Interviewer: The target is a KTSC domain-containing protein from Hyphomicrobiales.

Target sequence: MAVFKTKRLKGVDYHLDHLDPFQFALAVDQASYTVEVHFSCHCFTEEIAAHHTPDLYYSHAGERRAFNMDRYDQSKLLPGLIASLGNRSVYYTRQVNYFFLRDMPNLVGPYVVFFDPAKAKKTGVDVLLNVQSAYCKPGMTDRAAPVRFTTLVEATAKANPVNRGPIQQIKRK

Starting minibinder sequence: MKSTIEIVLYRNPDEVRTPSLNQIKIFSKSNTLSERTKNFVIGNFIGVVSGEATKEELEKIKEEVKKRLQ

Backbone model:
Amino acid sequence: MAVFKTKRLKGVDYHLDHLDPFQFALAVDQASYTVEVHFSCHCFTEEIAAHHTPDLYYSHAGERRAFNMDRYDQSKLLPGLIASLGNRSVYYTRQVNYFFLRDMPNLVGPYVVFFDPAKAKKTGVDVLLNVQSAYCKPGMTDRAAPVRFTTLVEATAKANPVNRGPIQQIKRK
Amino acid sequence: MKSTIEIVLYRNPDEVRTPSLNQIKIFSKSNTLSERTKNFVIGNFIGVVSGEATKEELEKIKEEVKKRLQ
């Protein structure tokens, strides 16, 4: 059963089941960790503003926001980006827990994905990865502390502290 | 009813390379009253299928992608 109700807009049904929770395995040296991914509706909605017409309104989990076509379109790649992070770097900021970014064709500025890892309490799952939001953010910081996604997942699964690198220039590309 | 499926492949380089995506479009433009997305990963590529693809159609697409990437 889909977590997010379909958005009907101007006679078209926009399904959101690509953002249903899913699991993937992450290999870290000789270990393997099961990661379960959950998405916020912020991945395809934005805050309501005066210019939004009521046909854009989208309610989920006690929030009412505006459906955003650009975020929706960009979210089509989002599950694959997460499942394929591997040993790539993610970044820490003090305002959000973690993020990663990708330069994508036909976007002005990076596609930025904000997420929180947590040790899972569920049998058969090591890490719960909560994707808080994802959108194109031209003004995104160019300096942050890196950590390897494999390091982050392993430390989270073991409830260990995460050692972060020094704040440095984010490598783009 | 018109049924059009769009397939976009993104090259996801391994960790040793610059973390960027390369886009390889196989088919363009869906003109349907329903938008649905499927993801898959095959090797170093992320596939995004847009349109109303059935499970059978999705498996055929994956096999065709595998053949083209060889």

Designer: Every structure and binding outcome here is computed, not measured.

Interviewer: Up, down or flat: how does isoleucine in place of the binder's Lys38 affect predicted binding?

Designer: Up, by a lot. Lys38, on the third strand, only grazes target Asp17, and isoleucine makes no lasting contact. Binder Glu35 gains a hydrogen bond to target Tyr72. The benefit may be indirect, since β-branched residues suit strands. This mutant becomes the parent sequence.

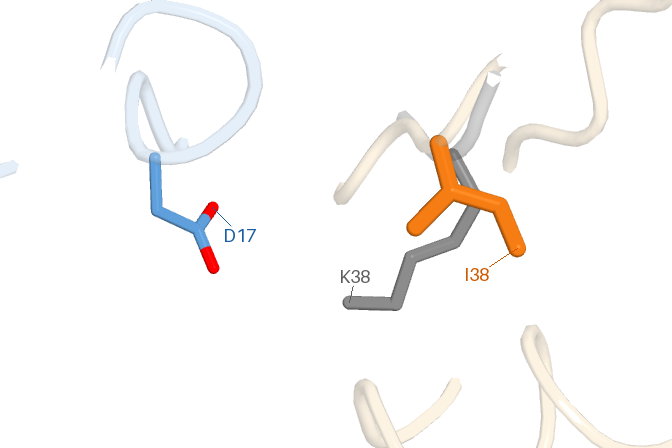
Isoleucine in place of Lys38 near Asp17, with the old side chain gray, the new orange and target residues blue. Each close-up shows one of several predicted models, with close polar atoms joined by dashes; the discussion ignores those that don't recur across predictions.

Interviewer: Does isoleucine in place of Glu35, on the same strand, leave binding unchanged?

Designer: No, predicted binding goes down. Isoleucine keeps the backbone hydrogen bonds to target Asp13 and His15 and packs against Val12 and Tyr14. That apparently doesn't repay losing the bond to Tyr72 and the salt bridge to Lys76. Glu35 stays.

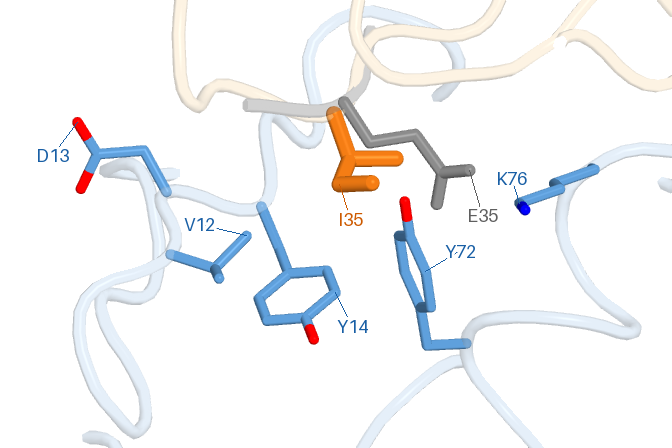
Isoleucine in place of Glu35, with target Val12, Asp13, Tyr14, Tyr72 and Lys76.

Interviewer: What happens when the binder carries glutamate in place of neighboring Arg36?

Designer: Binding probably deteriorates sharply. Arginine hydrogen-bonds to target His15 and forms a salt bridge with Asp17. The mutant has no reliable modelled placement, so repulsion between glutamate and Asp17 is only an inference. Arg36 stays.

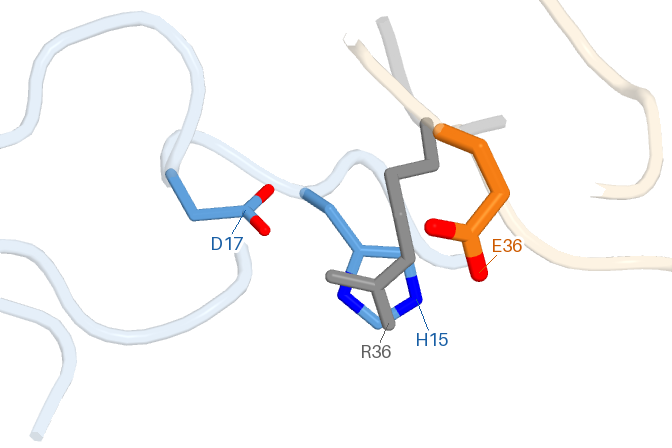
Glutamate in place of Arg36, laid onto the earlier pose, with target His15 and Asp17.

Interviewer: Should serine in place of Val16, plus asparagine in place of Glu35, bind worse than the parent sequence?

Designer: Yes, it is predicted to be worse. Loop position 16 only brushes the target with either residue. The shorter, neutral Asn35 still bonds to target Tyr72 but loses the Lys76 salt bridge. The two effects can't be separated, and neither mutation is kept.

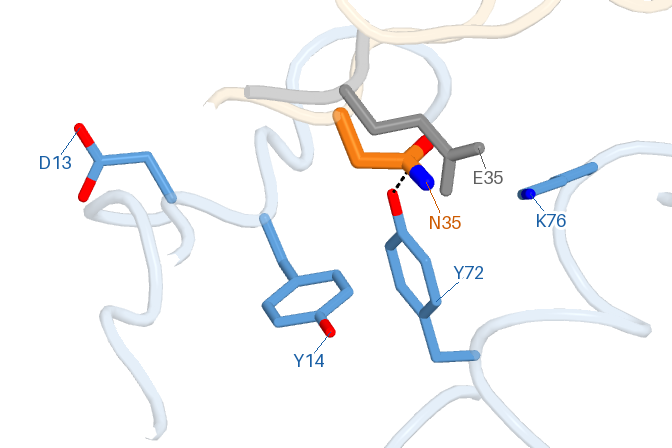
Asparagine in place of Glu35, with target Asp13, Tyr14, Tyr72 and Lys76.

Interviewer: Does serine in place of Val16, now with isoleucine in place of Phe45, give better affinity?

Designer: Yes, better predicted affinity. Neither Ser16 nor Ile45, on the fourth strand, holds a target contact. Elsewhere, binder Tyr10 gains packing against target Leu81 and a hydrogen bond to the Asp103 backbone, while binder Arg36 loses its salt bridge. The binder may settle differently, but neither mutation can take sole credit. Both join the parent sequence.

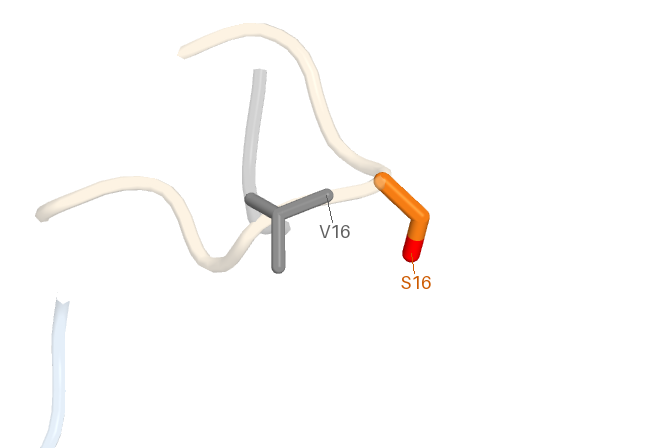
Serine in place of Val16, with the old binder laid onto the new pose and no target residue near enough to draw.

Interviewer: How does binding shift, if at all, with serine in place of Asp14 and glutamine in place of Glu15?

Designer: The prediction shifts downward. In this binder loop, position 14 skims target Arg88 either way, but neutral Gln15 loses the salt bridge to target Arg148. That is a plausible cause, though the pairing leaves it unproven. Both are dropped.

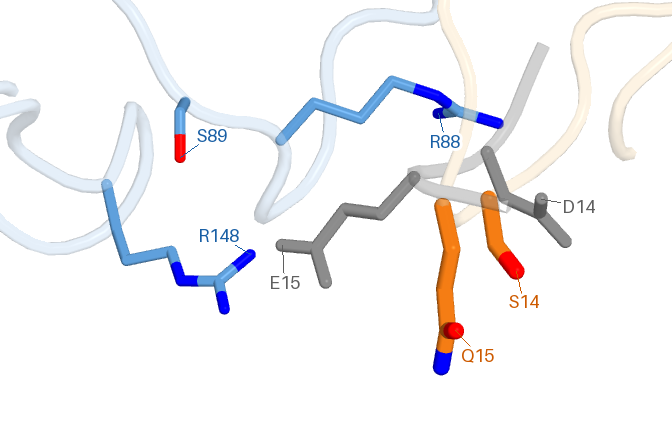
Serine and glutamine in place of Asp14 and Glu15, with target Arg88, Ser89 and Arg148.

Interviewer: Up, down or flat for glutamine in place of Asn44?

Designer: Down, in the prediction. This loop asparagine hydrogen-bonds to target Arg88. Glutamine, one carbon longer, rests against target Gly80 instead, and the binder docks differently. The shorter amide may fit better, and it stays.

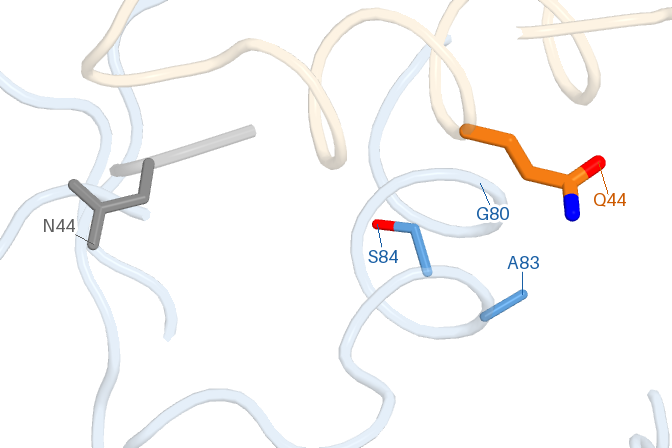
Glutamine in place of Asn44, with the old binder laid onto the new pose, near target Gly80, Ala83 and Ser84.

Interviewer: Is binding unchanged with aspartate in place of Glu15 and asparagine in place of Glu35?

Designer: No, predicted binding falls steeply. Asp15 keeps the salt bridge to target Arg148, but Asn35 loses the one to Lys76. Binder Tyr10 also lets go of target Leu81 and Asp103. Shortening both side chains may disturb the fit, though I can't apportion the loss. Neither is kept.

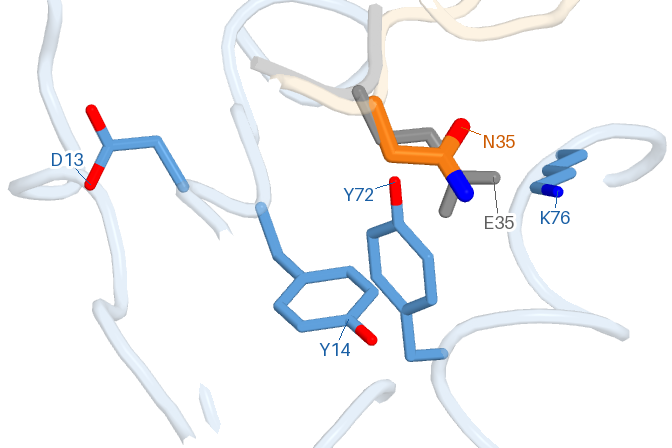
Asparagine in place of Glu35, with target Asp13, Tyr14, Tyr72 and Lys76.

Interviewer: What happens with histidine in place of Arg36?

Designer: Binding probably stays level. In the current parent sequence, arginine simply lies against target His15, and histidine does likewise. A positive charge seems unnecessary, which suggests that glutamate's trouble was its negative charge. Arg36 stays.

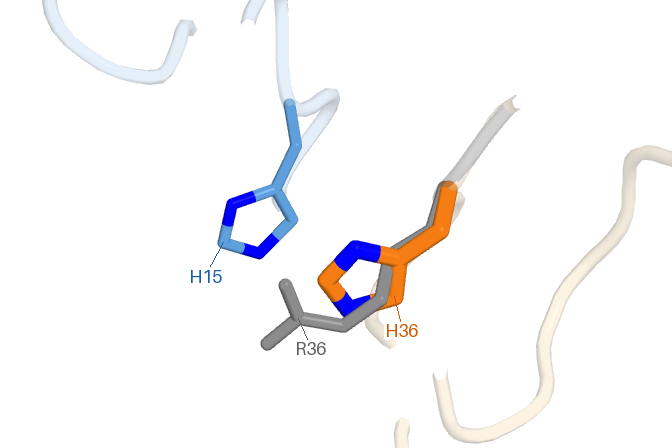
Histidine in place of Arg36, beside target His15.

Interviewer: Should glutamine in place of Glu35, with leucine in place of Val41, bind worse than the parent sequence?

Designer: No, about the same is expected. Gln35 keeps the backbone bonds and packs against target Val12 and Tyr14, without the links to Tyr72 and Lys76. Farther along the strand, the larger Leu41 touches target Ala83 and Ser84 instead of Gly80. Either glutamine is an adequate substitute or leucine offsets a loss. Neither is carried forward.

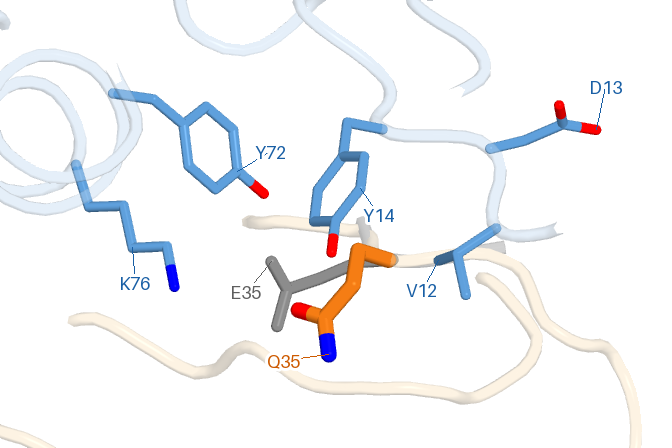
Glutamine in place of Glu35, with target Val12, Asp13, Tyr14, Tyr72 and Lys76.

Interviewer: Does tyrosine in place of Thr37 improve affinity?

Designer: No, predicted affinity is poorer. Both third-strand residues pack against target His18 and Lys76, and tyrosine adds a hydrogen bond to Lys76. But the binder shifts, its Glu15 loses target Arg148, and its Tyr10 loses Leu81 and Asp103. The ring may be too bulky here, so Thr37 stays.

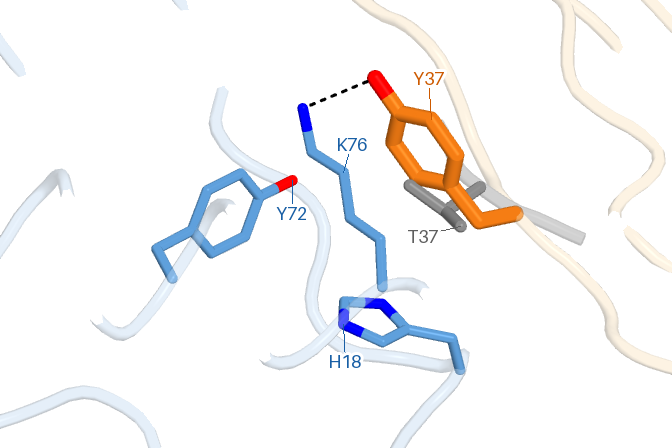
Tyrosine in place of Thr37, with target His18, Tyr72 and Lys76.

Interviewer: How does binding shift, if at all, with leucine in place of Glu35?

Designer: It shifts downward in the model. Like isoleucine, leucine packs against target Val12 and Tyr14 and gives up Tyr72 and Lys76. Glutamine did that too without an overall loss, albeit alongside another mutation, so the salt bridge may not be the whole story. A long polar side chain seems to suit this spot. Glu35 remains.

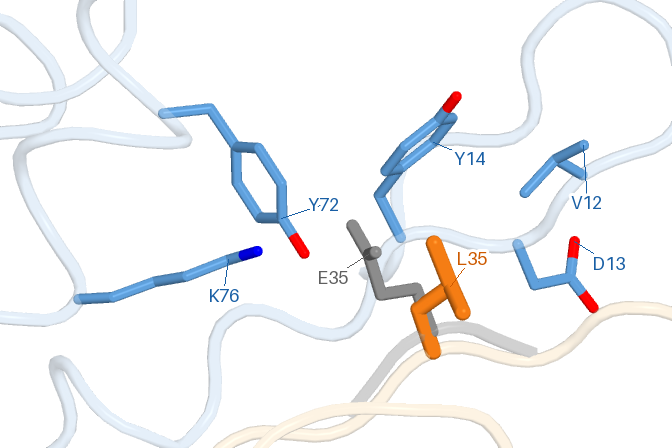
Leucine in place of Glu35, with target Val12, Asp13, Tyr14, Tyr72 and Lys76.

Interviewer: Up, down or flat for isoleucine in place of Leu21?

Designer: Predicted binding goes up. On the second strand, leucine touches target Pro105, whereas isoleucine reaches Met104 as well, and binder Gln23 also settles against Pro105. A better fit to this nonpolar loop patch seems to outweigh binder Asn12 losing hydrogen bonds to target Ser84 and Arg102. This becomes the parent sequence.

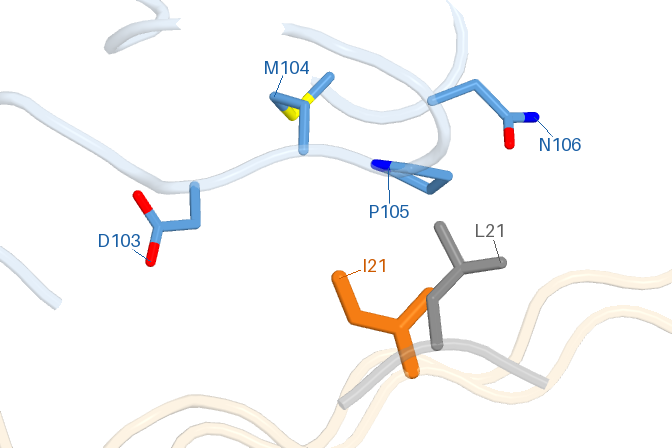
Isoleucine in place of Leu21, with target Asp103, Met104, Pro105 and Asn106.

Interviewer: Does histidine in place of Tyr10 leave binding unchanged?

Designer: No, predicted binding drops heavily. From the first strand, tyrosine packs against target Leu77 and Leu81 and hydrogen-bonds to the Asp103 backbone. Histidine holds no lasting contact, and the binder adopts another pose. It is probably too short and polar for those leucines. Tyr10 stays.

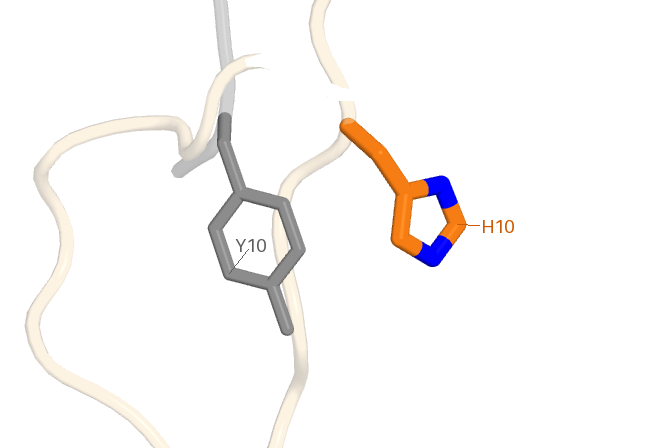
Histidine in place of Tyr10, with the old binder laid onto the new pose and no target residue near enough to draw.

Interviewer: What happens with methionine in place of Pro19?

Designer: Binding probably holds steady. The loop proline rests on target Asp103. Methionine packs against Leu81, Arg102 and Met104, and its backbone bonds to Asp103. However, binder Tyr10 loses Leu81 and Asp103, so the two seem to compete for the same surface. Pro19 stays.

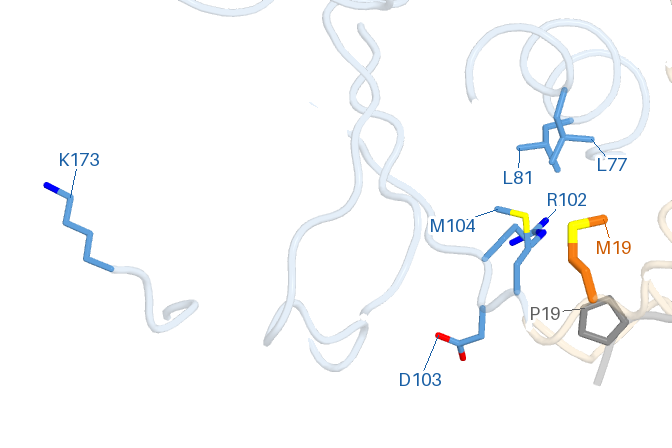
Methionine in place of Pro19, with target Leu77, Leu81, Arg102, Asp103, Met104 and Lys173.

Interviewer: Which design comes out best overall?

Designer: The one with serine in place of Val16 and isoleucine in place of Leu21, Lys38 and Phe45. It is predicted to bind far better than the start, with a confidently modelled interface.

Final sequence: MKSTIEIVLYRNPDESRTPSINQIKIFSKSNTLSERTINFVIGNIIGVVSGEATKEELEKIKEEVKKRLQ

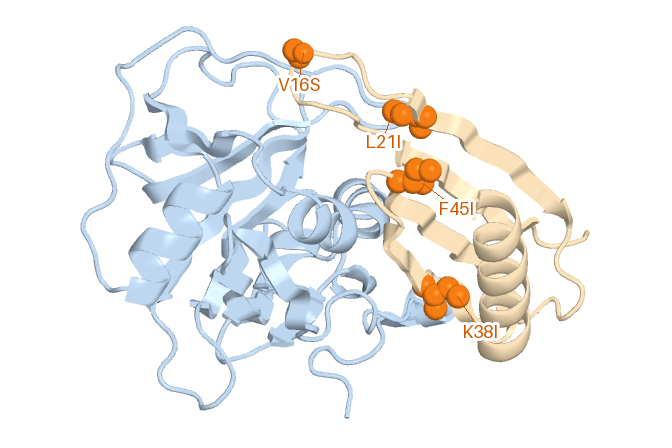
The final complex, with the target pale blue, the binder pale orange and the changed side chains as orange spheres.

Interviewer: What does this target want from a binder?

Designer: The predictions favor backbone pairing of binder Leu33 and Glu35 with the target strand around Asp13, plus nonpolar cover for the helix bearing Leu77 and Leu81. Binder Tyr10, Ile46 and Val48 supply that cover, although only Tyr10 was varied. Binder Ile21 suits the target's Met104 and Pro105.

On the polar side, they favor a long polar residue at binder position 35, with glutamate the best supported, and probably glutamate at 15, facing target Arg148. They disfavor leucine or isoleucine at 35, glutamate at 36, a bulky ring at 37, glutamine at 44 and histidine at 10. Positions without lasting target contact matter too, as isoleucine at 38 shows, and new contacts may bring nothing when they displace existing ones.